The target is the DNA-binding transcriptional repressor MarR, from Pseudomonadota.

Target sequence: MAPLGLKNTQYSLLSHVVRLGPIRPGDLARHMRLDASTLTRNLQPLLVQGWVALGPGDDARSRLVEATESGQAKRAEAQRAWKQAQLALNARLGPAQVVALHALIDDCLARLDDAEEDDSDA

Starting binder sequence: MDEEDLELLFLAEGLGYKYEDRYKRLYRFVEKAEGLSEEEQRLAKRAFSLLKAYVSYIASKFS

This is the structural model for those sequences.
């Protein structure tokens, strides 16, 4: 695999901003289950690269983070690389084993679904 | 969720919403096993371990 100049956590954070933005950094941190200092530290490289931007929010003291056009393009590039890595693993396992893995997980979830209905997570 | 599990959740999201959904649901069953039998808990833990291994392997090739 050729690296893209993105760490795994950078790809993940950028993907969340693309999907959820414009969003307050505090709300993003809560959604990602990160503390605010970790989120702020992880956002800095993306801001420096111009992949995300902070702009004004709905009220005067809000700031919203959102992905730039460059950030959306970088995320799409990284997503293709991530998919190639997945396909490479799937080829090593073989299609029968990949199907069996997914079926085991999905069968597990189907059997456990009634317990999930008692647990109304946000 | 500990820091390693959160990193794996983030990486699973890179594979698409089905992997994100699978990861979150399995994590919840493993962490909050209320109402699960012992056998159901073992099944959830096994499935979660397999998903984590799959995602971790892909992540090791990505970065």

All structures and binding outcomes here are computed predictions, with no affinity measurements behind them.

## Candidate 1

Two binder mutations come together: glutamate 7 to methionine and alanine 47 to tryptophan. Glu7 lies against the target's Thr9, and Ala47, in the binder's third helix, against the target's Ile105 and Cys108. Predicted binding is far weaker than for the starting design, and no reliable complex emerges. Tryptophan may be too bulky for the space alanine fills, though the methionine could also contribute.

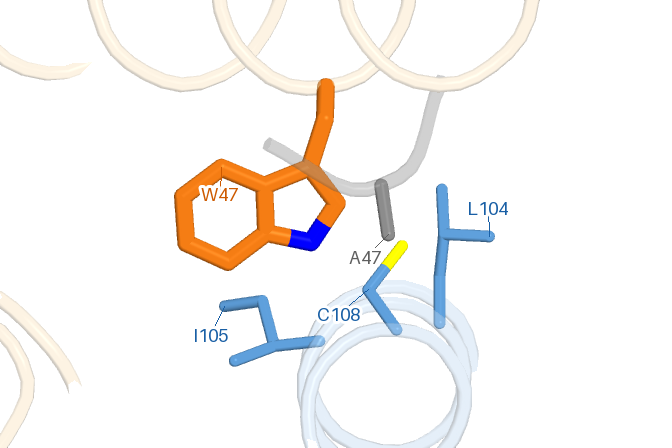
Alanine 47 to tryptophan near the target's Leu104, Ile105 and Cys108, with the old side chain gray, the new one orange and target residues blue. Each close-up shows one of several predicted models, with close polar atoms joined by dashes; some don't hold up in repeat predictions, and the text doesn't count them.

## Candidate 2

In the binder's first helix, the mutations are phenylalanine 10 to asparagine and glycine 14 to alanine. Phe10 touches the target's Ser12, Met32 and Leu34, and Gly14 has a backbone hydrogen bond with the target's Tyr11. The pair scores about level with the start. Asn10 meets the target's His16 and hydrogen-bonds to the Met32 backbone, while Ala14 rests on Tyr11 and Ser12. Both mutations may be neutral, or their effects may cancel.

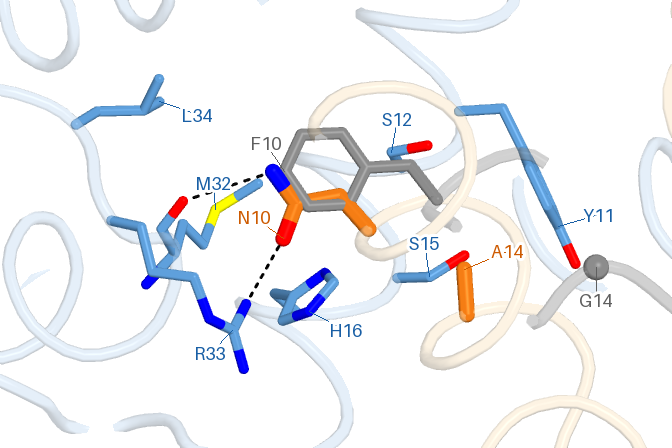
Phenylalanine 10 to asparagine and glycine 14 to alanine, with the target's Tyr11, Ser12, His16 and Met32.

## Candidate 3

The mutation is arginine 22 to phenylalanine, in the binder's second helix. Arg22 lies across the target's Ile105 and Leu109 and forms a salt bridge with Asp106. The predicted effect is strongly negative, leaving no dependable binding pose. Arginine probably suits this spot because its flexible stem covers hydrophobic residues while its tip pairs with an acid, which a rigid, uncharged ring cannot do.

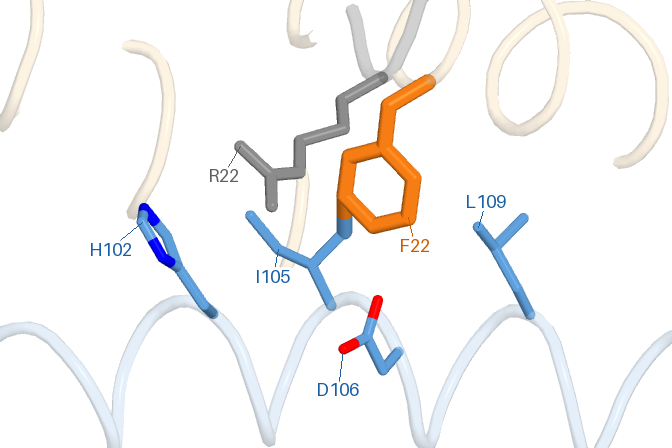
Arginine 22 to phenylalanine beside the target's Ile105, Asp106 and Leu109.

## Candidate 4

This candidate combines phenylalanine 10 to methionine with glutamate 13 to methionine. The binder's Phe10 contacts the target's Ser12, Met32 and Leu34, whereas Glu13 only grazes Ser12 and His16. Predicted binding is essentially unchanged. Met10 settles against the target's Thr9, Ser12 and Leu13, and Met13 against His16 and Met32, apparently trading one set of contacts for an equivalent one.

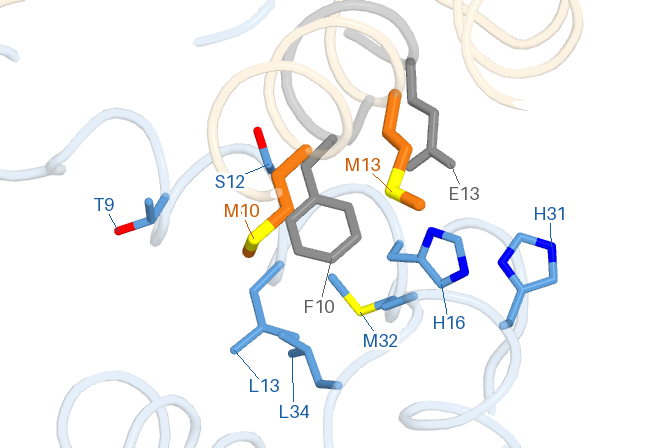
Phenylalanine 10 and glutamate 13, each to methionine, near the target's Thr9, Ser12, His16 and Met32.

## Candidate 5

The binder's third helix takes tyrosine 57 to tryptophan. Tyr57 leans on the target's Leu89 and hydrogen-bonds to Arg92. The candidate comes out even with the start in the prediction. Trp57 touches both residues without the hydrogen bond, suggesting that this bond is dispensable or that the larger ring compensates.

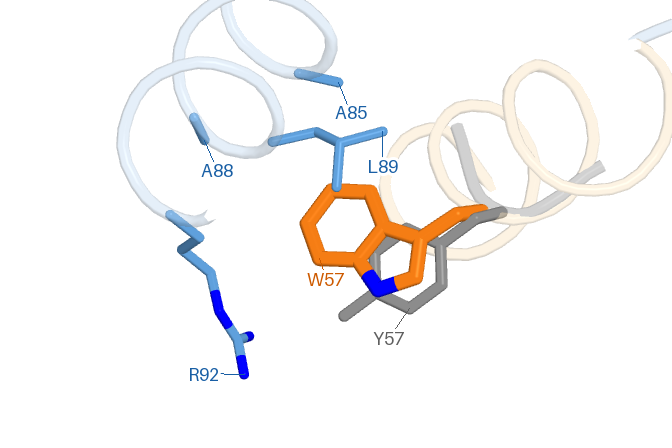
Tyrosine 57 to tryptophan next to the target's Leu89 and Arg92.

## Candidate 6

Phenylalanine 10 to asparagine now appears alone, replacing the binder ring that sits on the target's Ser12, Met32 and Leu34. It is predicted to bind better than the start and becomes the current lead. Asn10 only brushes the target, and the binder's Leu26 newly reaches the target's Ile105, but the contacts offer no clear explanation. The comparison with candidate 2 suggests that alanine at position 14 offsets the gain.

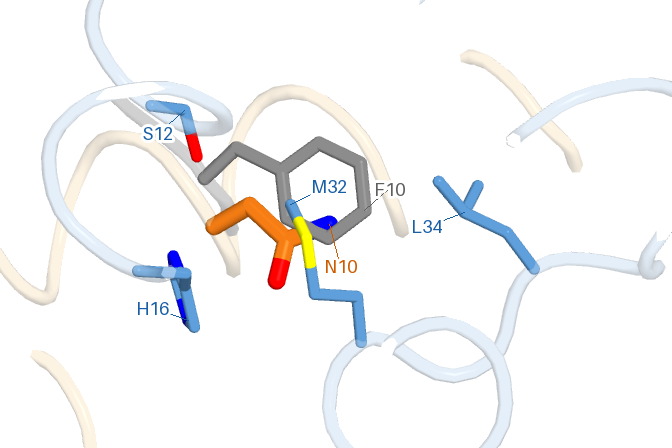
Phenylalanine 10 to asparagine, with the target's Ser12, His16, Met32 and Leu34.

## Candidate 7

The mutations are tyrosine 23 to phenylalanine and tyrosine 57 to glycine. The binder's Tyr23 has no consistent contact with the target, while Tyr57 engages the target's Leu89 and Arg92. This candidate scores above the current lead and replaces it, carrying both mutations forward. Phe23 still makes no lasting contact and Gly57 hardly reaches Leu89, while the binder's Glu13 gains a salt bridge to the target's Arg33 and loses one to Arg19. The binder may be settling differently, but neither mutation can be credited alone.

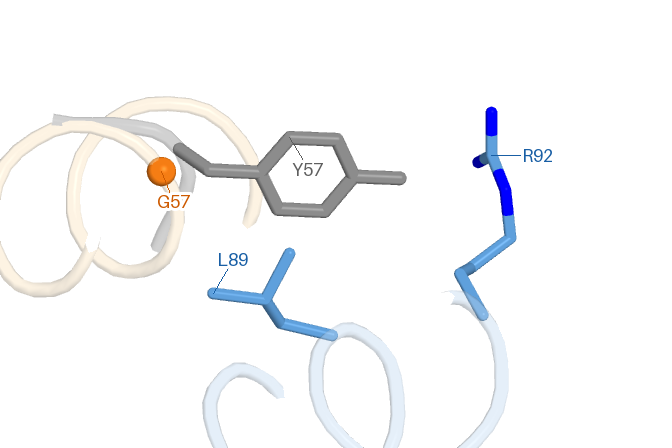
Tyrosine 57 to glycine beside the target's Leu89 and Arg92.

## Candidate 8

Next is asparagine 10 to tryptophan. In the current lead, the binder's Asn10 has backbone hydrogen bonds with the target's Ser12 and Met32, and also rests against Met32. The predicted effect is negligible. Trp10 keeps the bond to Met32 and covers Ser12 and Leu34. Since so large a ring is tolerated, small size alone is unlikely to explain asparagine's earlier advantage.

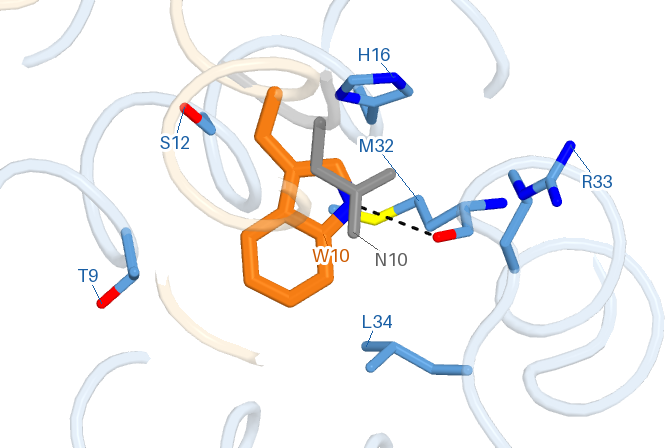
Asparagine 10 to tryptophan near the target's Ser12, Met32 and Leu34.

## Candidate 9

Leucine 15 to valine shortens a first-helix binder residue that touches the target's Tyr11 and Trp82. Predicted binding stays close to that of the current lead. Val15 reaches both aromatic rings, so a smaller hydrophobic side chain seems sufficient.

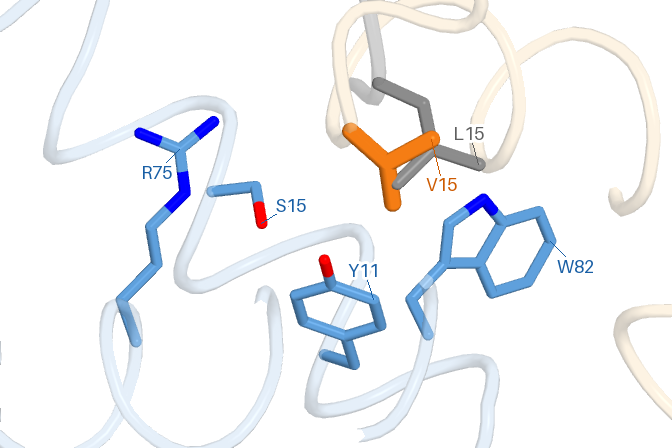
Leucine 15 to valine against the target's Tyr11 and Trp82.

## Candidate 10

Arginine 46 to glutamine removes a charge from the binder's third helix, at a position with no persistent target contact. The prediction hardly moves. Gln46 just skims the target's Leu104, consistent with a peripheral position where charge matters little.

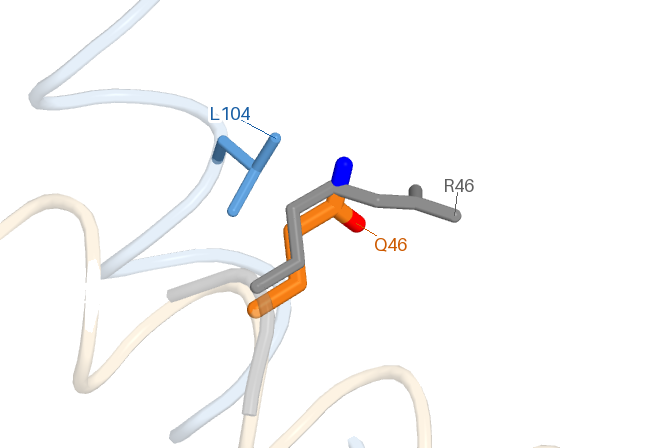
Arginine 46 to glutamine near the target's Leu104.

## Candidate 11

Arginine 25 to lysine is paired with isoleucine 58 to proline. The binder's Arg25 touches the target's Leu109 and forms a salt bridge with Asp113, while Ile58 nestles among Trp82, Ala85 and Gln86. The candidate comes out far behind the current lead in the prediction. Lys25 keeps Leu109 but loses the salt bridge. Pro58 retains its neighbors and adds Leu89, yet proline lacks the backbone hydrogen that a helix needs and may distort this one. Either mutation could be responsible.

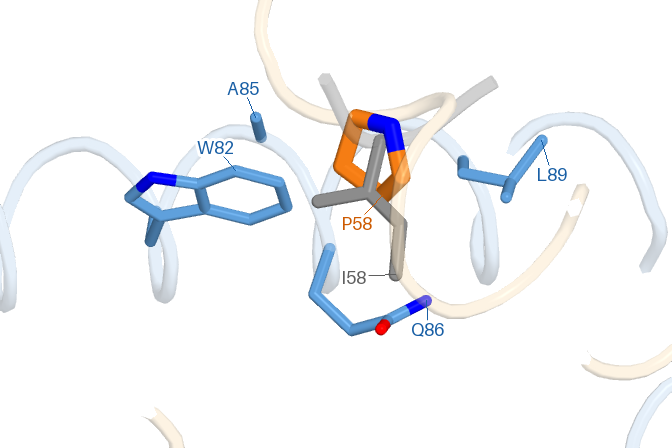
Isoleucine 58 to proline among the target's Trp82, Ala85, Gln86 and Leu89.

## Candidate 12

Isoleucine 58 to valine trims the binder side chain facing the target's Trp82, Ala85 and Gln86. It scores on a par with the current lead. Val58 keeps the same partners, so isoleucine's extra carbon appears unnecessary. A smaller residue is therefore unlikely to be the whole problem in candidate 11.

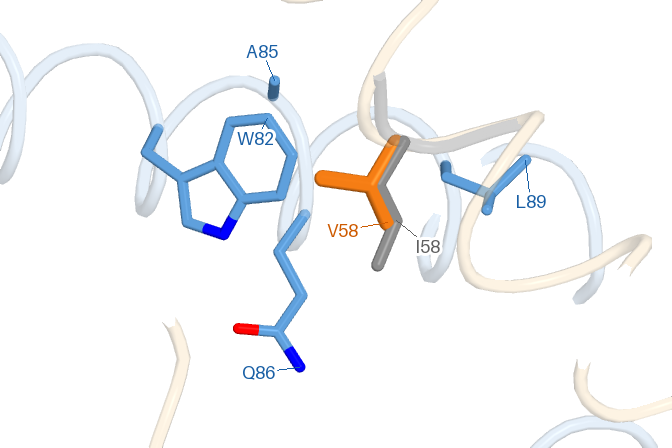
Isoleucine 58 to valine, with the target's Trp82, Ala85 and Gln86.

## Candidate 13

Alanine 47 to proline alters the middle of the binder's third helix, where Ala47 fits against the target's Ile105 and Cys108. The candidate is predicted to bind much worse, and its placement on the target is uncertain. Proline probably disrupts the helix just where it approaches the target closely.

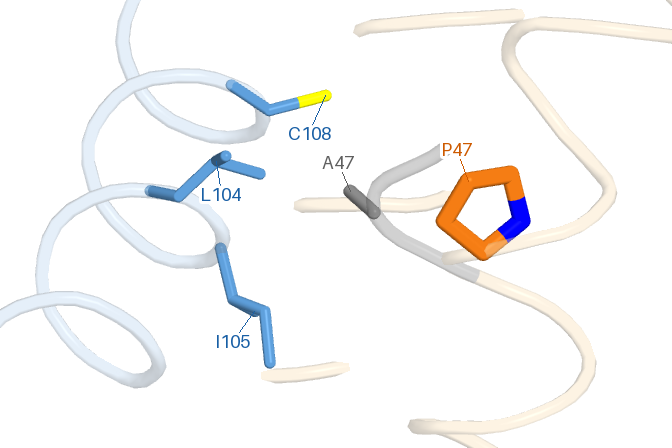
Alanine 47 to proline, overlaid on the earlier pose, beside the target's Leu104, Ile105 and Cys108.

## Candidate 14

Both mutations fall in the binder's third helix: leucine 51 to proline and lysine 61 to glutamate. Leu51 contacts the target's Ile105, and Lys61 runs along Ala85, Ala88 and Leu89, close to the like charge of Arg92. The predicted effect is heavily negative, with no trustworthy pose. Glutamate should in principle complement Arg92, making a helix-breaking proline the likelier cause, though the two are not tested separately.

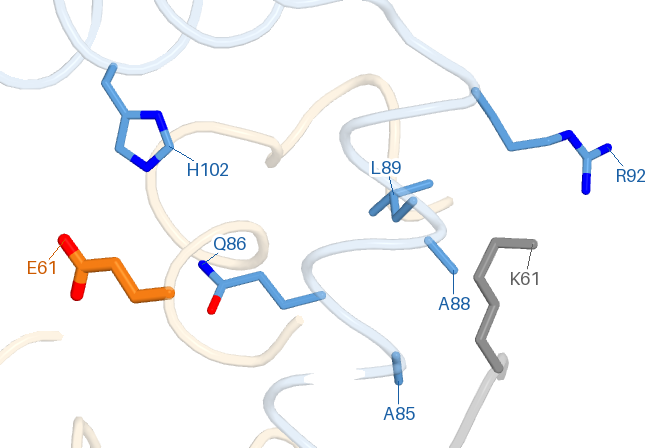
Lysine 61 to glutamate, overlaid on the earlier pose, near the target's Ala85, Ala88, Leu89 and Arg92.

## Candidate 15

Alanine 47 to glutamate puts an acid where the binder's methyl group meets the target's Ile105 and Cys108. The candidate scores far below the current lead and yields no convincing complex. Burying a charge on this nonpolar surface is probably costly. Together with the tryptophan and proline candidates, this points to a tight site suited to a small, uncharged, helix-friendly residue.

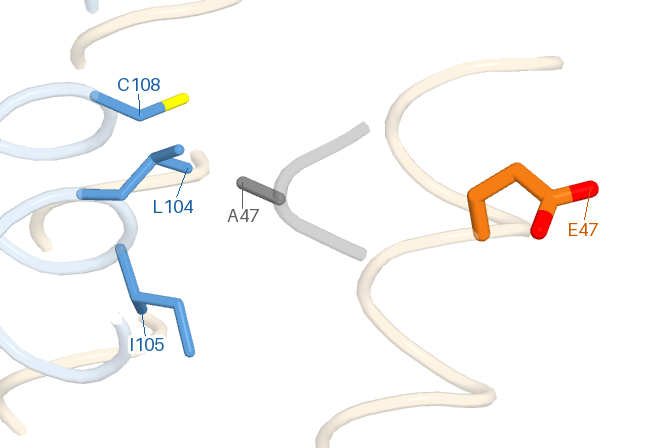
Alanine 47 to glutamate, overlaid on the earlier pose, facing the target's Leu104, Ile105 and Cys108.

## Candidate 16

This candidate joins glycine 14 to arginine with arginine 25 to valine. In the current lead, the binder's Gly14 has backbone hydrogen bonds with the target's Ser15 and Arg75, and Arg25 engages Leu109 and Asp113. Predicted binding is much weaker. Arg14 presses against the target's Tyr11, Ser15 and Trp82, bringing its positive charge near Arg75, while Val25 touches Leu109 without a salt bridge. Crowding, repulsion and the missing bridge are all plausible causes.

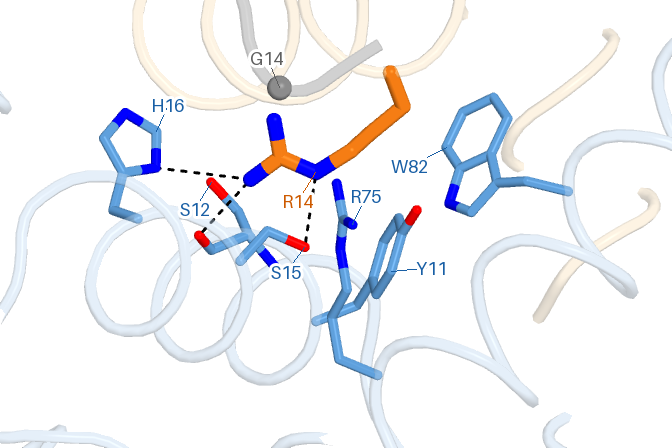
Glycine 14 to arginine, with the earlier binder overlaid on the new pose, among the target's Tyr11, Ser15, Arg75 and Trp82.

## Candidate 17

Lysine 61 to tryptophan replaces a binder residue lying on the target's Ala85, Ala88 and Leu89, near Arg92. In the prediction it is neither ahead nor behind. Trp61 contacts both alanines and Arg92 itself. Removing the like-charge pairing brings no net gain, so that repulsion may be mild.

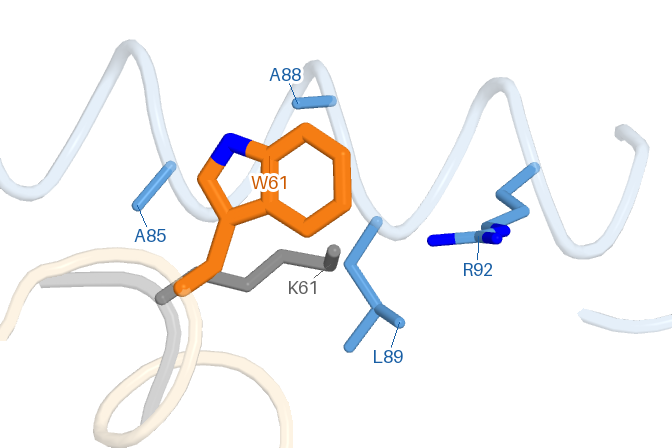
Lysine 61 to tryptophan alongside the target's Ala85, Ala88 and Arg92.

## Candidate 18

Serine 63 to glutamine lengthens the binder's C-terminal residue, which scarcely reaches the target's Asn8. The predicted effect is positive, and the mutation joins the current lead. Gln63 lies against Asn8 and hydrogen-bonds to it. Its longer amide side chain probably spans a gap that serine cannot, although contacts along the binder's first helix also shift.

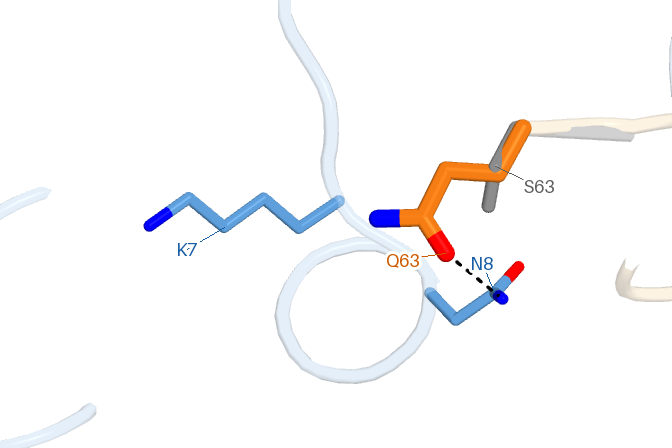
Serine 63 to glutamine near the target's Lys7 and Asn8.

## The resulting design

Candidate 18 is the best overall, with a confidently modelled interface and much stronger predicted binding than the start. It carries phenylalanine 10 to asparagine, tyrosine 23 to phenylalanine, tyrosine 57 to glycine and serine 63 to glutamine.

Final binder sequence: MDEEDLELLNLAEGLGYKYEDRFKRLYRFVEKAEGLSEEEQRLAKRAFSLLKAYVSGIASKFQ

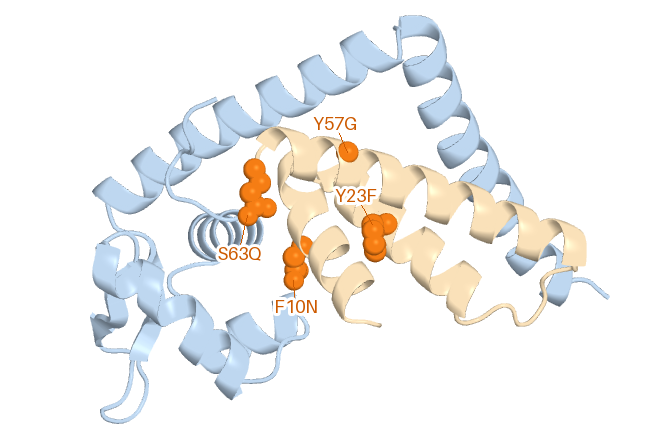
The whole final complex, with the target pale blue, the binder pale orange and side chains that differ from the start as orange spheres.

## What the target wants

The predictions favor nonpolar cover for the target's helix from Leu104 to Leu112, supplied by the binder's Leu26, Phe29, Leu43, Leu50, Leu51 and a small Ala47. Alongside it, they favor arginine at binder position 22, and possibly 25, pairing with the target's Asp106 and Asp113.

Around the target's Trp82, the modelled interface uses the binder's hydrophobic Leu11, Leu15, Ile58 and Phe62, with valine tolerated at 15 or 58. The binder's Tyr54, never mutated here, combines packing with hydrogen bonds to the target's Gln86 and Asn90.

At the edges, the predictions favor glutamine at binder position 63 and asparagine at 10, where tryptophan does about as well. Positions 46, 57 and 61 accept different side chains, while glycine looks safest at 14. The predictions disfavor proline within the third helix, charge or probably bulk at 47, and a ring in place of Arg22.